# Designing a minibinder for a mixed polar and nonpolar site

How does a small protein hold on to a surface where charged, polar and oily groups lie side by side? Covering the oily groups is generally favorable, but a polar group that loses its water needs a new hydrogen-bond partner. A largely helical site with an adjoining loop poses this problem on our target, a 4-oxalocrotonate tautomerase domain-containing protein from a Clostridiaceae bacterium.

Target sequence: MPVITIKSKDSERKPELQKFAEEISIKTGIAVSRIQVIAEYYSAEDFFTNNVHAIISISISEKNDKNTIQELMQACASIAAKHFSVEENQIAVTAYPVGTGYLFVNNHFI

Starting design, a minibinder of 68 residues: SELERVLEDNGALKVDDLTFLMYENPDGSMSYVIGFRKSGEPYFFATKAEYLREAERLIREVERRRAQ

Modelled complex:
């Protein structure tokens, strides 16, 4: 269950989160029902970056191999760039692999 | 059908550059989607029956091309 957190300065241009998840799902083959997307918007004084429009954090099970995780990271950068109308190199993405047994969903540790 | 079972169980199936999706929207309605991983607009189907028929057709076409 990937959890995608999109962090950006509060502005008029905001991603449509369900559409973002659908586009991720199409690119990666991950079911939409397994994707969570959260947007966090910061005031200007709480968001400082150099040539980065948005910072995306991905929480994802370590059971996924590195290639799968990296494909998801690239999809996030590409799709976020489209939603914000910016270049892909203005999106930074960090993945945080979650150890087996440290994700609790549907009443199960996975 | 086998395809129907896979999509009901997993919500997604990836075949070459195609992604087949079946999922519930927040309002309780269902979405039936054939998407393209590289480029192209996704196709949304109004009914499950139309969706499964077209998905099976496309999967058979992919399998036919692989056999060549």
């Amino acid at each position: 269950m990937p959890v995608i957190t999109i962090k950006s300065k509060d502005s008029e241009r905001k991603p449509e989160l369900q559409k973002f998840a659908e586009e991720i799902s199409i690119k990666t083959g991950i079911a939409v029902s397994r994707i969570q997307v959260i947007a966090e918007y910061y005031s200007a004084e709480d968001f400082f970056t150099n040539n980065v429009h948005a910072i995306i954090s991905i929480s994802i099970s370590e059971k996924n191999d590195k290639n799968t995780i990296q494909e998801l990271m690239q999809a996030c950068a590409s799709i976020a760039a489209k939603h914000f109308s910016v270049e892909e190199n203005q999106i930074a993405v960090t993945a945080y692999p979650v150890g087996t047994g440290y994700l609790f969903v549907n009443n199960h540790f996975i | 059908s086998e395809l129907e079972r896979v999509l009901e169980d997993n919500g997604a199936l990836k075949v070459d550059d195609l992604t087949f999706l079946m999922y519930e929207n927040p309002d309780g309605s269902m979405s039936y989607v054939i998407g393209f991983r590289k480029s192209g607009e996704p196709y949304f189907f109004a009914t499950k029956a139309e969706y499964l028929r077209e998905a099976e057709r496309l999967i058979r076409e992919v399998e036919r091309r692989r056999a060549q």

All structures and binding outcomes here are computed, with none measured in a laboratory.

Each trial edits the running best, initially the starting design, and is compared with it. Target residues are always labelled as such; all others belong to the binder.

## Trial 1: Leu21Ser and Arg37Gln

Leu21, in the second strand, rests against target Ser25. Arg37, in a loop, lies against target Lys27 and shares hydrogen bonds with it that involve both backbones. What happens with Leu21Ser and Arg37Gln together?

Result: The pair is predicted to impair binding and is dropped. The binder can no longer be placed reliably on the target. Lost packing may be responsible, but the two edits cannot be separated.

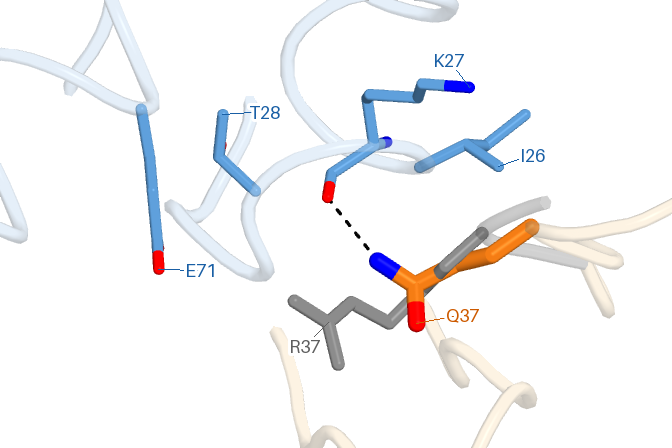
Arg37Gln near target Ile26, Lys27, Thr28 and Glu71, with the old side chain in gray, the new one in orange and target residues in blue. Each close-up shows one of several predicted models, with close polar atoms joined by dashes; the text goes by what most predictions agree on, which may be fewer bonds.

## Trial 2: Asn10Thr and Pro26Ala

Asn10, in the first helix, grazes target Ala31, while the loop residue Pro26 sits against target Gln18. How does the design fare with Asn10Thr and Pro26Ala?

Result: It is a poorer predicted binder, and neither edit stays. Thr10 still grazes target Ala31, but Ala26 has no lasting contact. This suggests that losing proline matters more, although neither edit is tested alone.

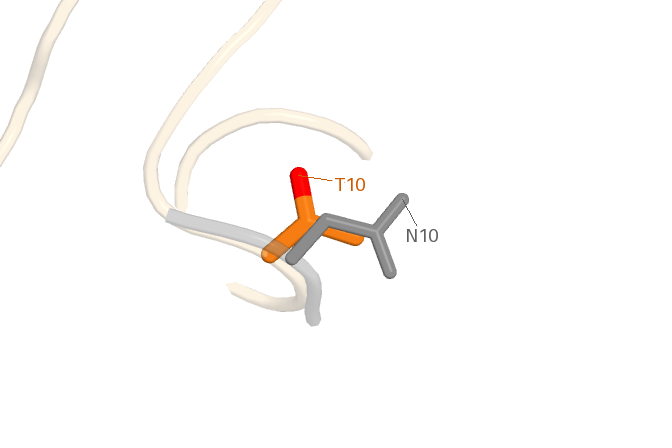
Asn10Thr, with no target residue close enough to be drawn.

## Trial 3: Arg60Ala

Arg60 lies in the second helix and makes no consistent contact with the target. Does removing its charge through Arg60Ala matter?

Result: Predicted binding is about the same, so the running best stands. Ala60 also stays clear of the target, which probably explains the indifference.

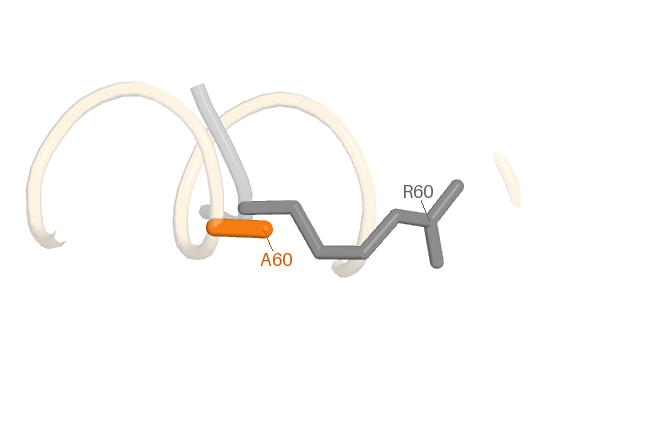
Arg60Ala, with no target residue near enough to show.

## Trial 4: Pro26Ile

Pro26Ile replaces the loop's ring, which leans on target Gln18, with a branched hydrocarbon. What does the new shape do?

Result: The variant is predicted to bind worse and is set aside. Ile26 only brushes target Gln18. Proline restricts its own backbone, and that stiffness may hold the loop in contact.

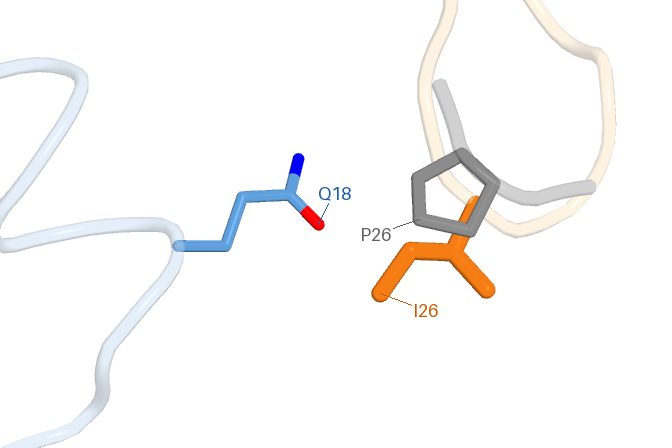
Pro26Ile beside target Gln18.

## Trial 5: Ala12Phe

Ala12, in the first strand, nestles against target Ala31. What follows when Ala12Phe offers this nonpolar partner an aromatic ring?

Result: This is a far poorer predicted binder, so alanine remains. No dependable bound arrangement emerges. The likely reason is that the space beside the target loop fits a methyl group but not a ring.

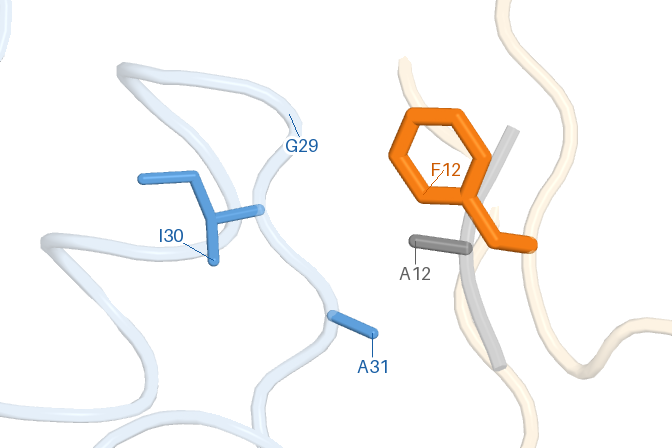
Ala12Phe with target Gly29, Ile30 and Ala31.

## Trial 6: Asn10Gln

Asn10 makes only glancing contact with target Ala31. What comes of lengthening its amide side chain by one carbon with Asn10Gln?

Result: The design is predicted to bind about as well, and the edit is not adopted. Gln10 meets target Ala31 just as lightly, so neither amide seems to contribute much.

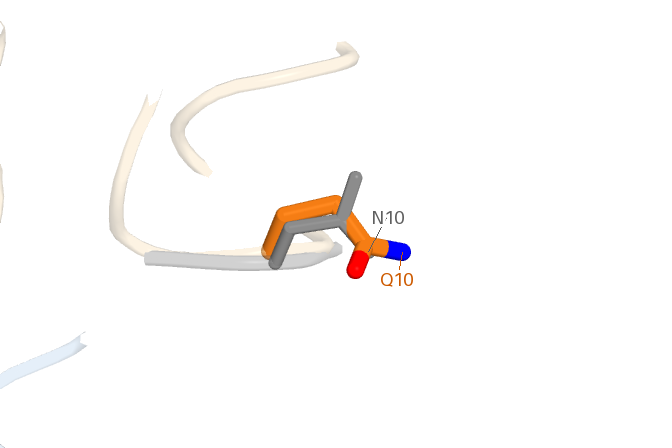
Asn10Gln, with no target residue within drawing range.

## Trial 7: Asn25Tyr

Asn25, in the second strand, forms a hydrogen bond with target Gln18. How does Asn25Tyr, which exchanges the amide for a hydroxyl-bearing ring, affect the interface?

Result: The edit is predicted to impair binding severely and is discarded. The binder's position becomes uncertain. Tyrosine can form hydrogen bonds, but its hydroxyl probably sits too far out to replace the short amide.

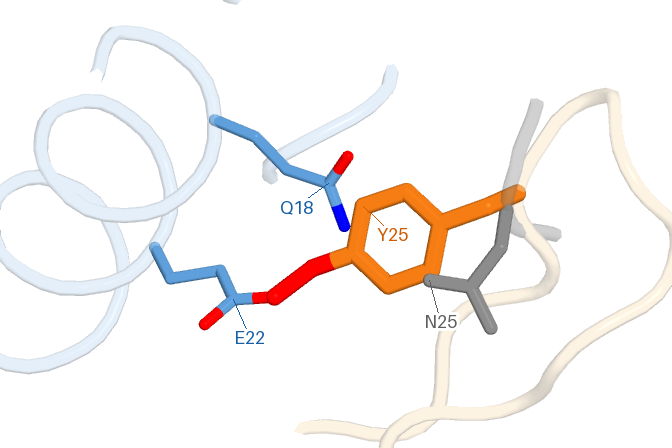
Asn25Tyr with target Gln18 and Glu22.

## Trial 8: Gly11Leu

Gly11 sits in a loop and just reaches target Ala31. What happens when Gly11Leu adds a nonpolar side chain there?

Result: The variant is predicted to bind far worse, and glycine stays. There is no trustworthy model of the complex. A bulky side chain may crowd the target, or the loop may need backbone angles that glycine adopts most easily.

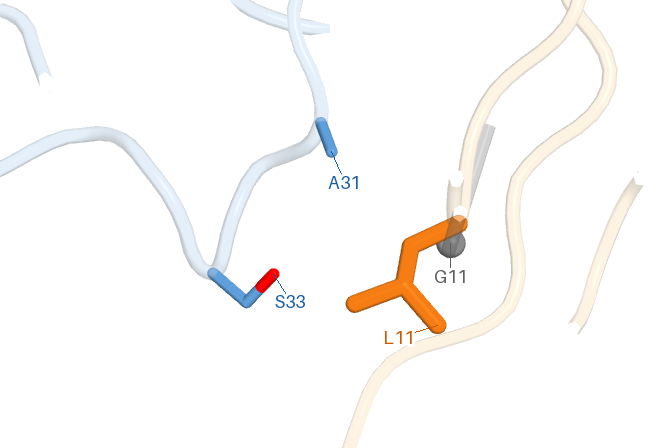
Gly11Leu with target Ala31 and Ser33.

## Trial 9: Asn25Pro

Asn25Pro places a rigid ring just before Pro26, where asparagine hydrogen-bonds to target Gln18. How does this exchange turn out?

Result: It gives a much poorer predicted binder, which is not kept. The binder has no well-defined placement. Like tyrosine, proline removes the side-chain amide, a plausible shared cause, and it may also distort the strand.

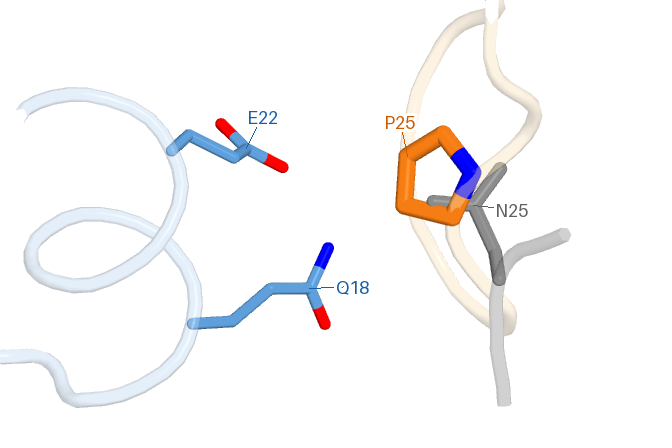
Asn25Pro with target Gln18 and Glu22.

## Trial 10: Pro26Leu

Leucine branches farther from the backbone than isoleucine does. What does Pro26Leu do where proline meets target Gln18?

Result: It is predicted to impair binding, leaving the running best unchanged. Leu26 makes only faint contact with target Gln18, suggesting that nonpolar character cannot substitute for proline's geometry.

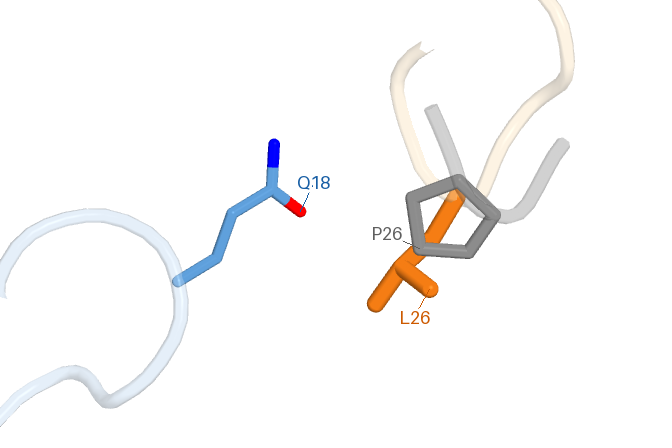
Pro26Leu beside target Gln18.

## Trial 11: Gly11Phe and Leu21Lys

Gly11 skims target Ala31, and Leu21 presses against target Ser25. What is the joint effect of an aromatic ring from Gly11Phe and a positive charge from Leu21Lys?

Result: The design is predicted to bind much worse, so both edits are dropped. How it would sit on the target is unclear. Bulk at position 11 is a suspect, given Gly11Leu, but the lysine could also contribute.

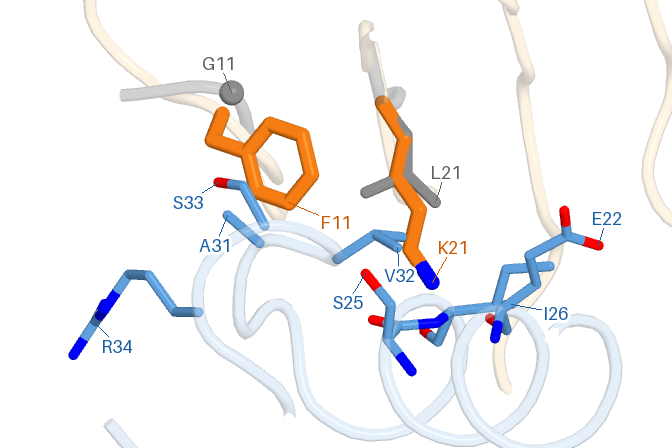
Gly11Phe and Leu21Lys laid onto the earlier design's pose, with target residues including Glu22, Ser25, Ile26 and Ala31.

## Trial 12: Leu21Arg

Leu21Arg puts a long, charged hydrogen-bond donor where leucine covers target Ser25. How does this serine's neighborhood respond?

Result: The variant is a far poorer predicted binder, and leucine is retained. No reliable binding position is found. Serine, lysine and arginine here all appear in poorer predicted binders, suggesting a need for nonpolar packing, though only arginine is tested alone.

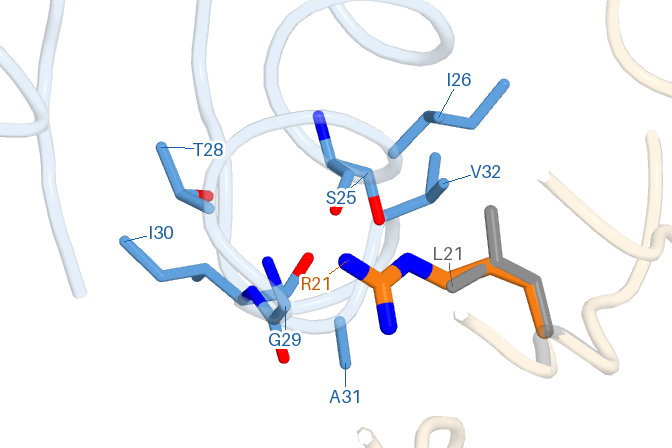
Leu21Arg laid onto the earlier design's pose, with target residues including Ser25, Ile26, Ile30 and Val32.

## Trial 13: Pro26Glu

Pro26 lies against target Gln18, whose amide can donate hydrogen bonds. What happens when Pro26Glu supplies an acceptor?

Result: The design is predicted to bind worse, so proline stays. Glu26 merely grazes target Gln18. Small, branched and acidic replacements all loosen this contact, which points to proline's shape as the useful feature.

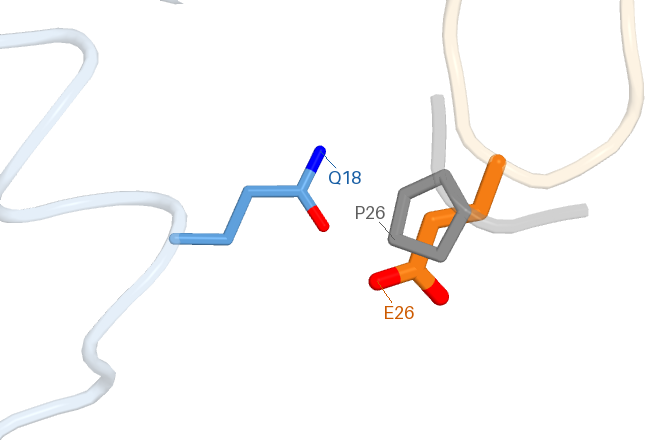
Pro26Glu beside target Gln18.

## Trial 14: Pro42Ala

Pro42, in the fourth strand, rests on target Ile26. What is the effect of trading its ring for a methyl group with Pro42Ala?

Result: The edit is predicted to improve binding and enters the running best. Ala42 only brushes target Ile26, so the contacts do not explain the gain. Restoring a backbone NH may let the strand take a more favorable shape.

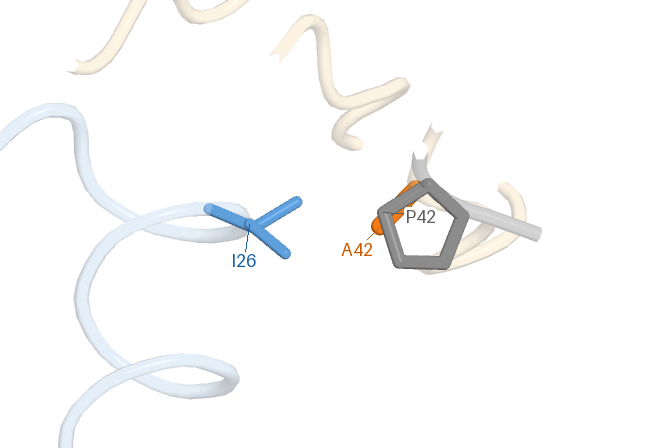
Pro42Ala beside target Ile26.

## Trial 15: Phe44His

Farther along the fourth strand, Phe44 has no sustained contact with the target. What does the smaller, polar ring of Phe44His change?

Result: This is a better predicted binder and becomes the running best, with Ala42 carried along. His44 hydrogen-bonds to target Glu22, and Val33 in the third strand now settles against the same glutamate. Histidine can donate a hydrogen bond to a carboxylate, which phenylalanine's ring cannot, and this probably underlies the gain.

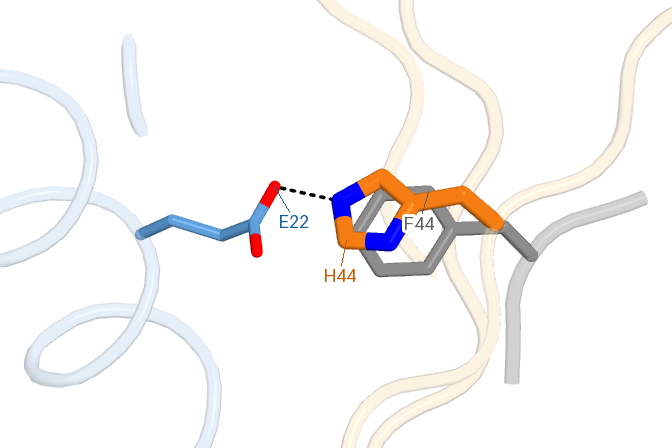
Phe44His beside target Glu22.

## Trial 16: Lys38Glu

The loop residue Lys38 hydrogen-bonds through its backbone to target Lys27. What does reversing its charge with Lys38Glu do?

Result: Predicted binding is essentially unchanged, and Lys38 stays. Glu38 makes the same backbone bond, with no salt bridge seen. A contact made through the backbone probably depends little on side-chain charge.

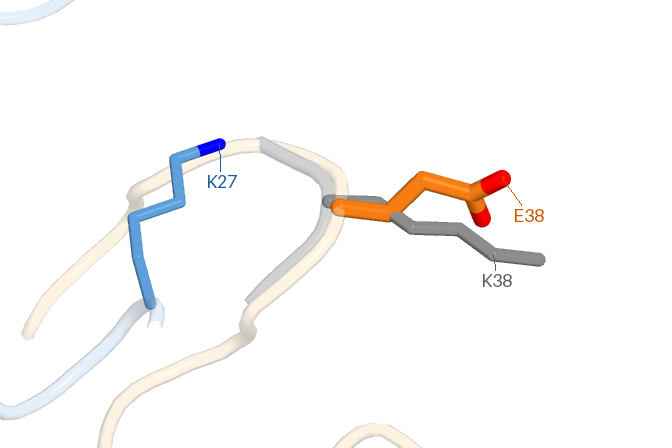
Lys38Glu beside target Lys27.

## Trial 17: Gly40Leu and Glu56Ala

Gly40, in the fourth strand, lightly touches target Lys27, while Glu56, in the second helix, has no regular target contact. How do Gly40Leu and Glu56Ala fare together?

Result: The design is predicted to bind better, and both edits join the running best. Leu40 fits against target Ile26, Lys27 and Ile79, while Ala56 remains off the interface. Elsewhere, Lys14 gains a hydrogen bond to the backbone of target Thr28, and Lys38 loses its bond to target Lys27. Leucine plausibly helps by covering a nonpolar patch, but no variant isolates it from Glu56Ala.

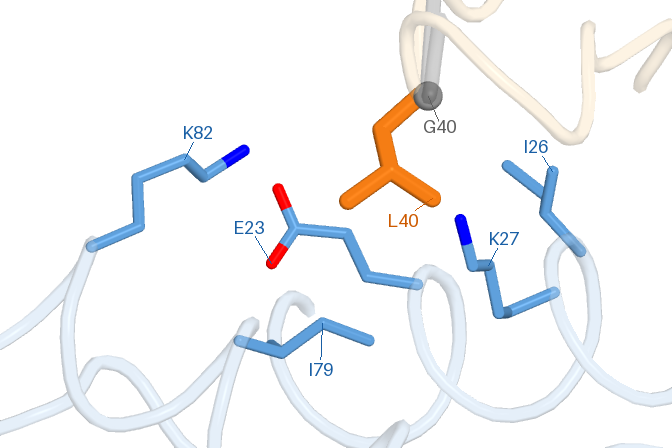
Gly40Leu with target Glu23, Ile26, Lys27, Ile79 and Lys82.

## Trial 18: Lys14Thr

Lys14, in the first strand, now hydrogen-bonds to the backbone of target Thr28. What happens when Lys14Thr shortens the side chain and removes its charge?

Result: The variant is predicted to bind about equally well and is not carried forward. Thr14 loses the bond and only skims target Gly29, so that bond apparently adds little.

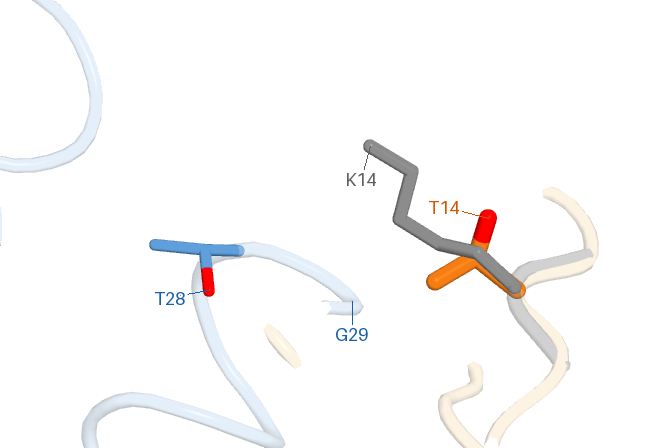
Lys14Thr with target Thr28 and Gly29.

## What this target wants from a binder

The overall best design comes from trial 17 and combines Gly40Leu, Pro42Ala, Phe44His and Glu56Ala. It is a far better predicted binder than the starting design, and its interface is modelled with confidence.

Final sequence: SELERVLEDNGALKVDDLTFLMYENPDGSMSYVIGFRKSLEAYHFATKAEYLREAARLIREVERRRAQ

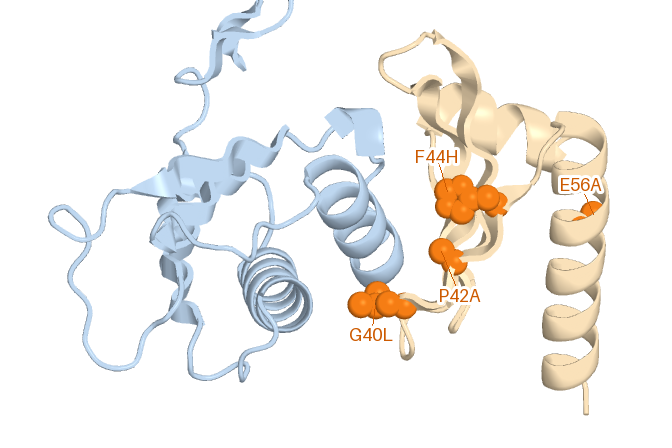
The whole final complex, with the target in pale blue, the binder in pale orange and side chains that differ from the start as orange spheres.

The predictions favor keeping the binder's second strand matched to the target helix, with nonpolar Leu21 against target Ser25 and the short amide of Asn25 bonded to target Gln18. Thr19 engages target Ile26, and Tyr23 bonds to target Glu22 while resting on target Val32, though neither binder position is varied. Nearby, Arg37 keeps its hydrogen bonds with target Lys27, but it is edited only as part of a pair.

On the fourth strand, they favor a hydrogen-bond donor, His44, facing target Glu22, and alanine over proline at position 42. With less certainty, they favor a nonpolar side chain at position 40 to cover target Ile26 and Ile79.

They also favor small residues, Gly11 and Ala12, beside target Ala31, and proline at binder position 26, although it is not among the final design's main contacts. The single edits at binder positions 10, 14, 38 and 60 make little predicted difference. The changes to avoid most, by these predictions, are bulk at binder positions 11 and 12, a positive charge at 21, and loss of the amide at 25.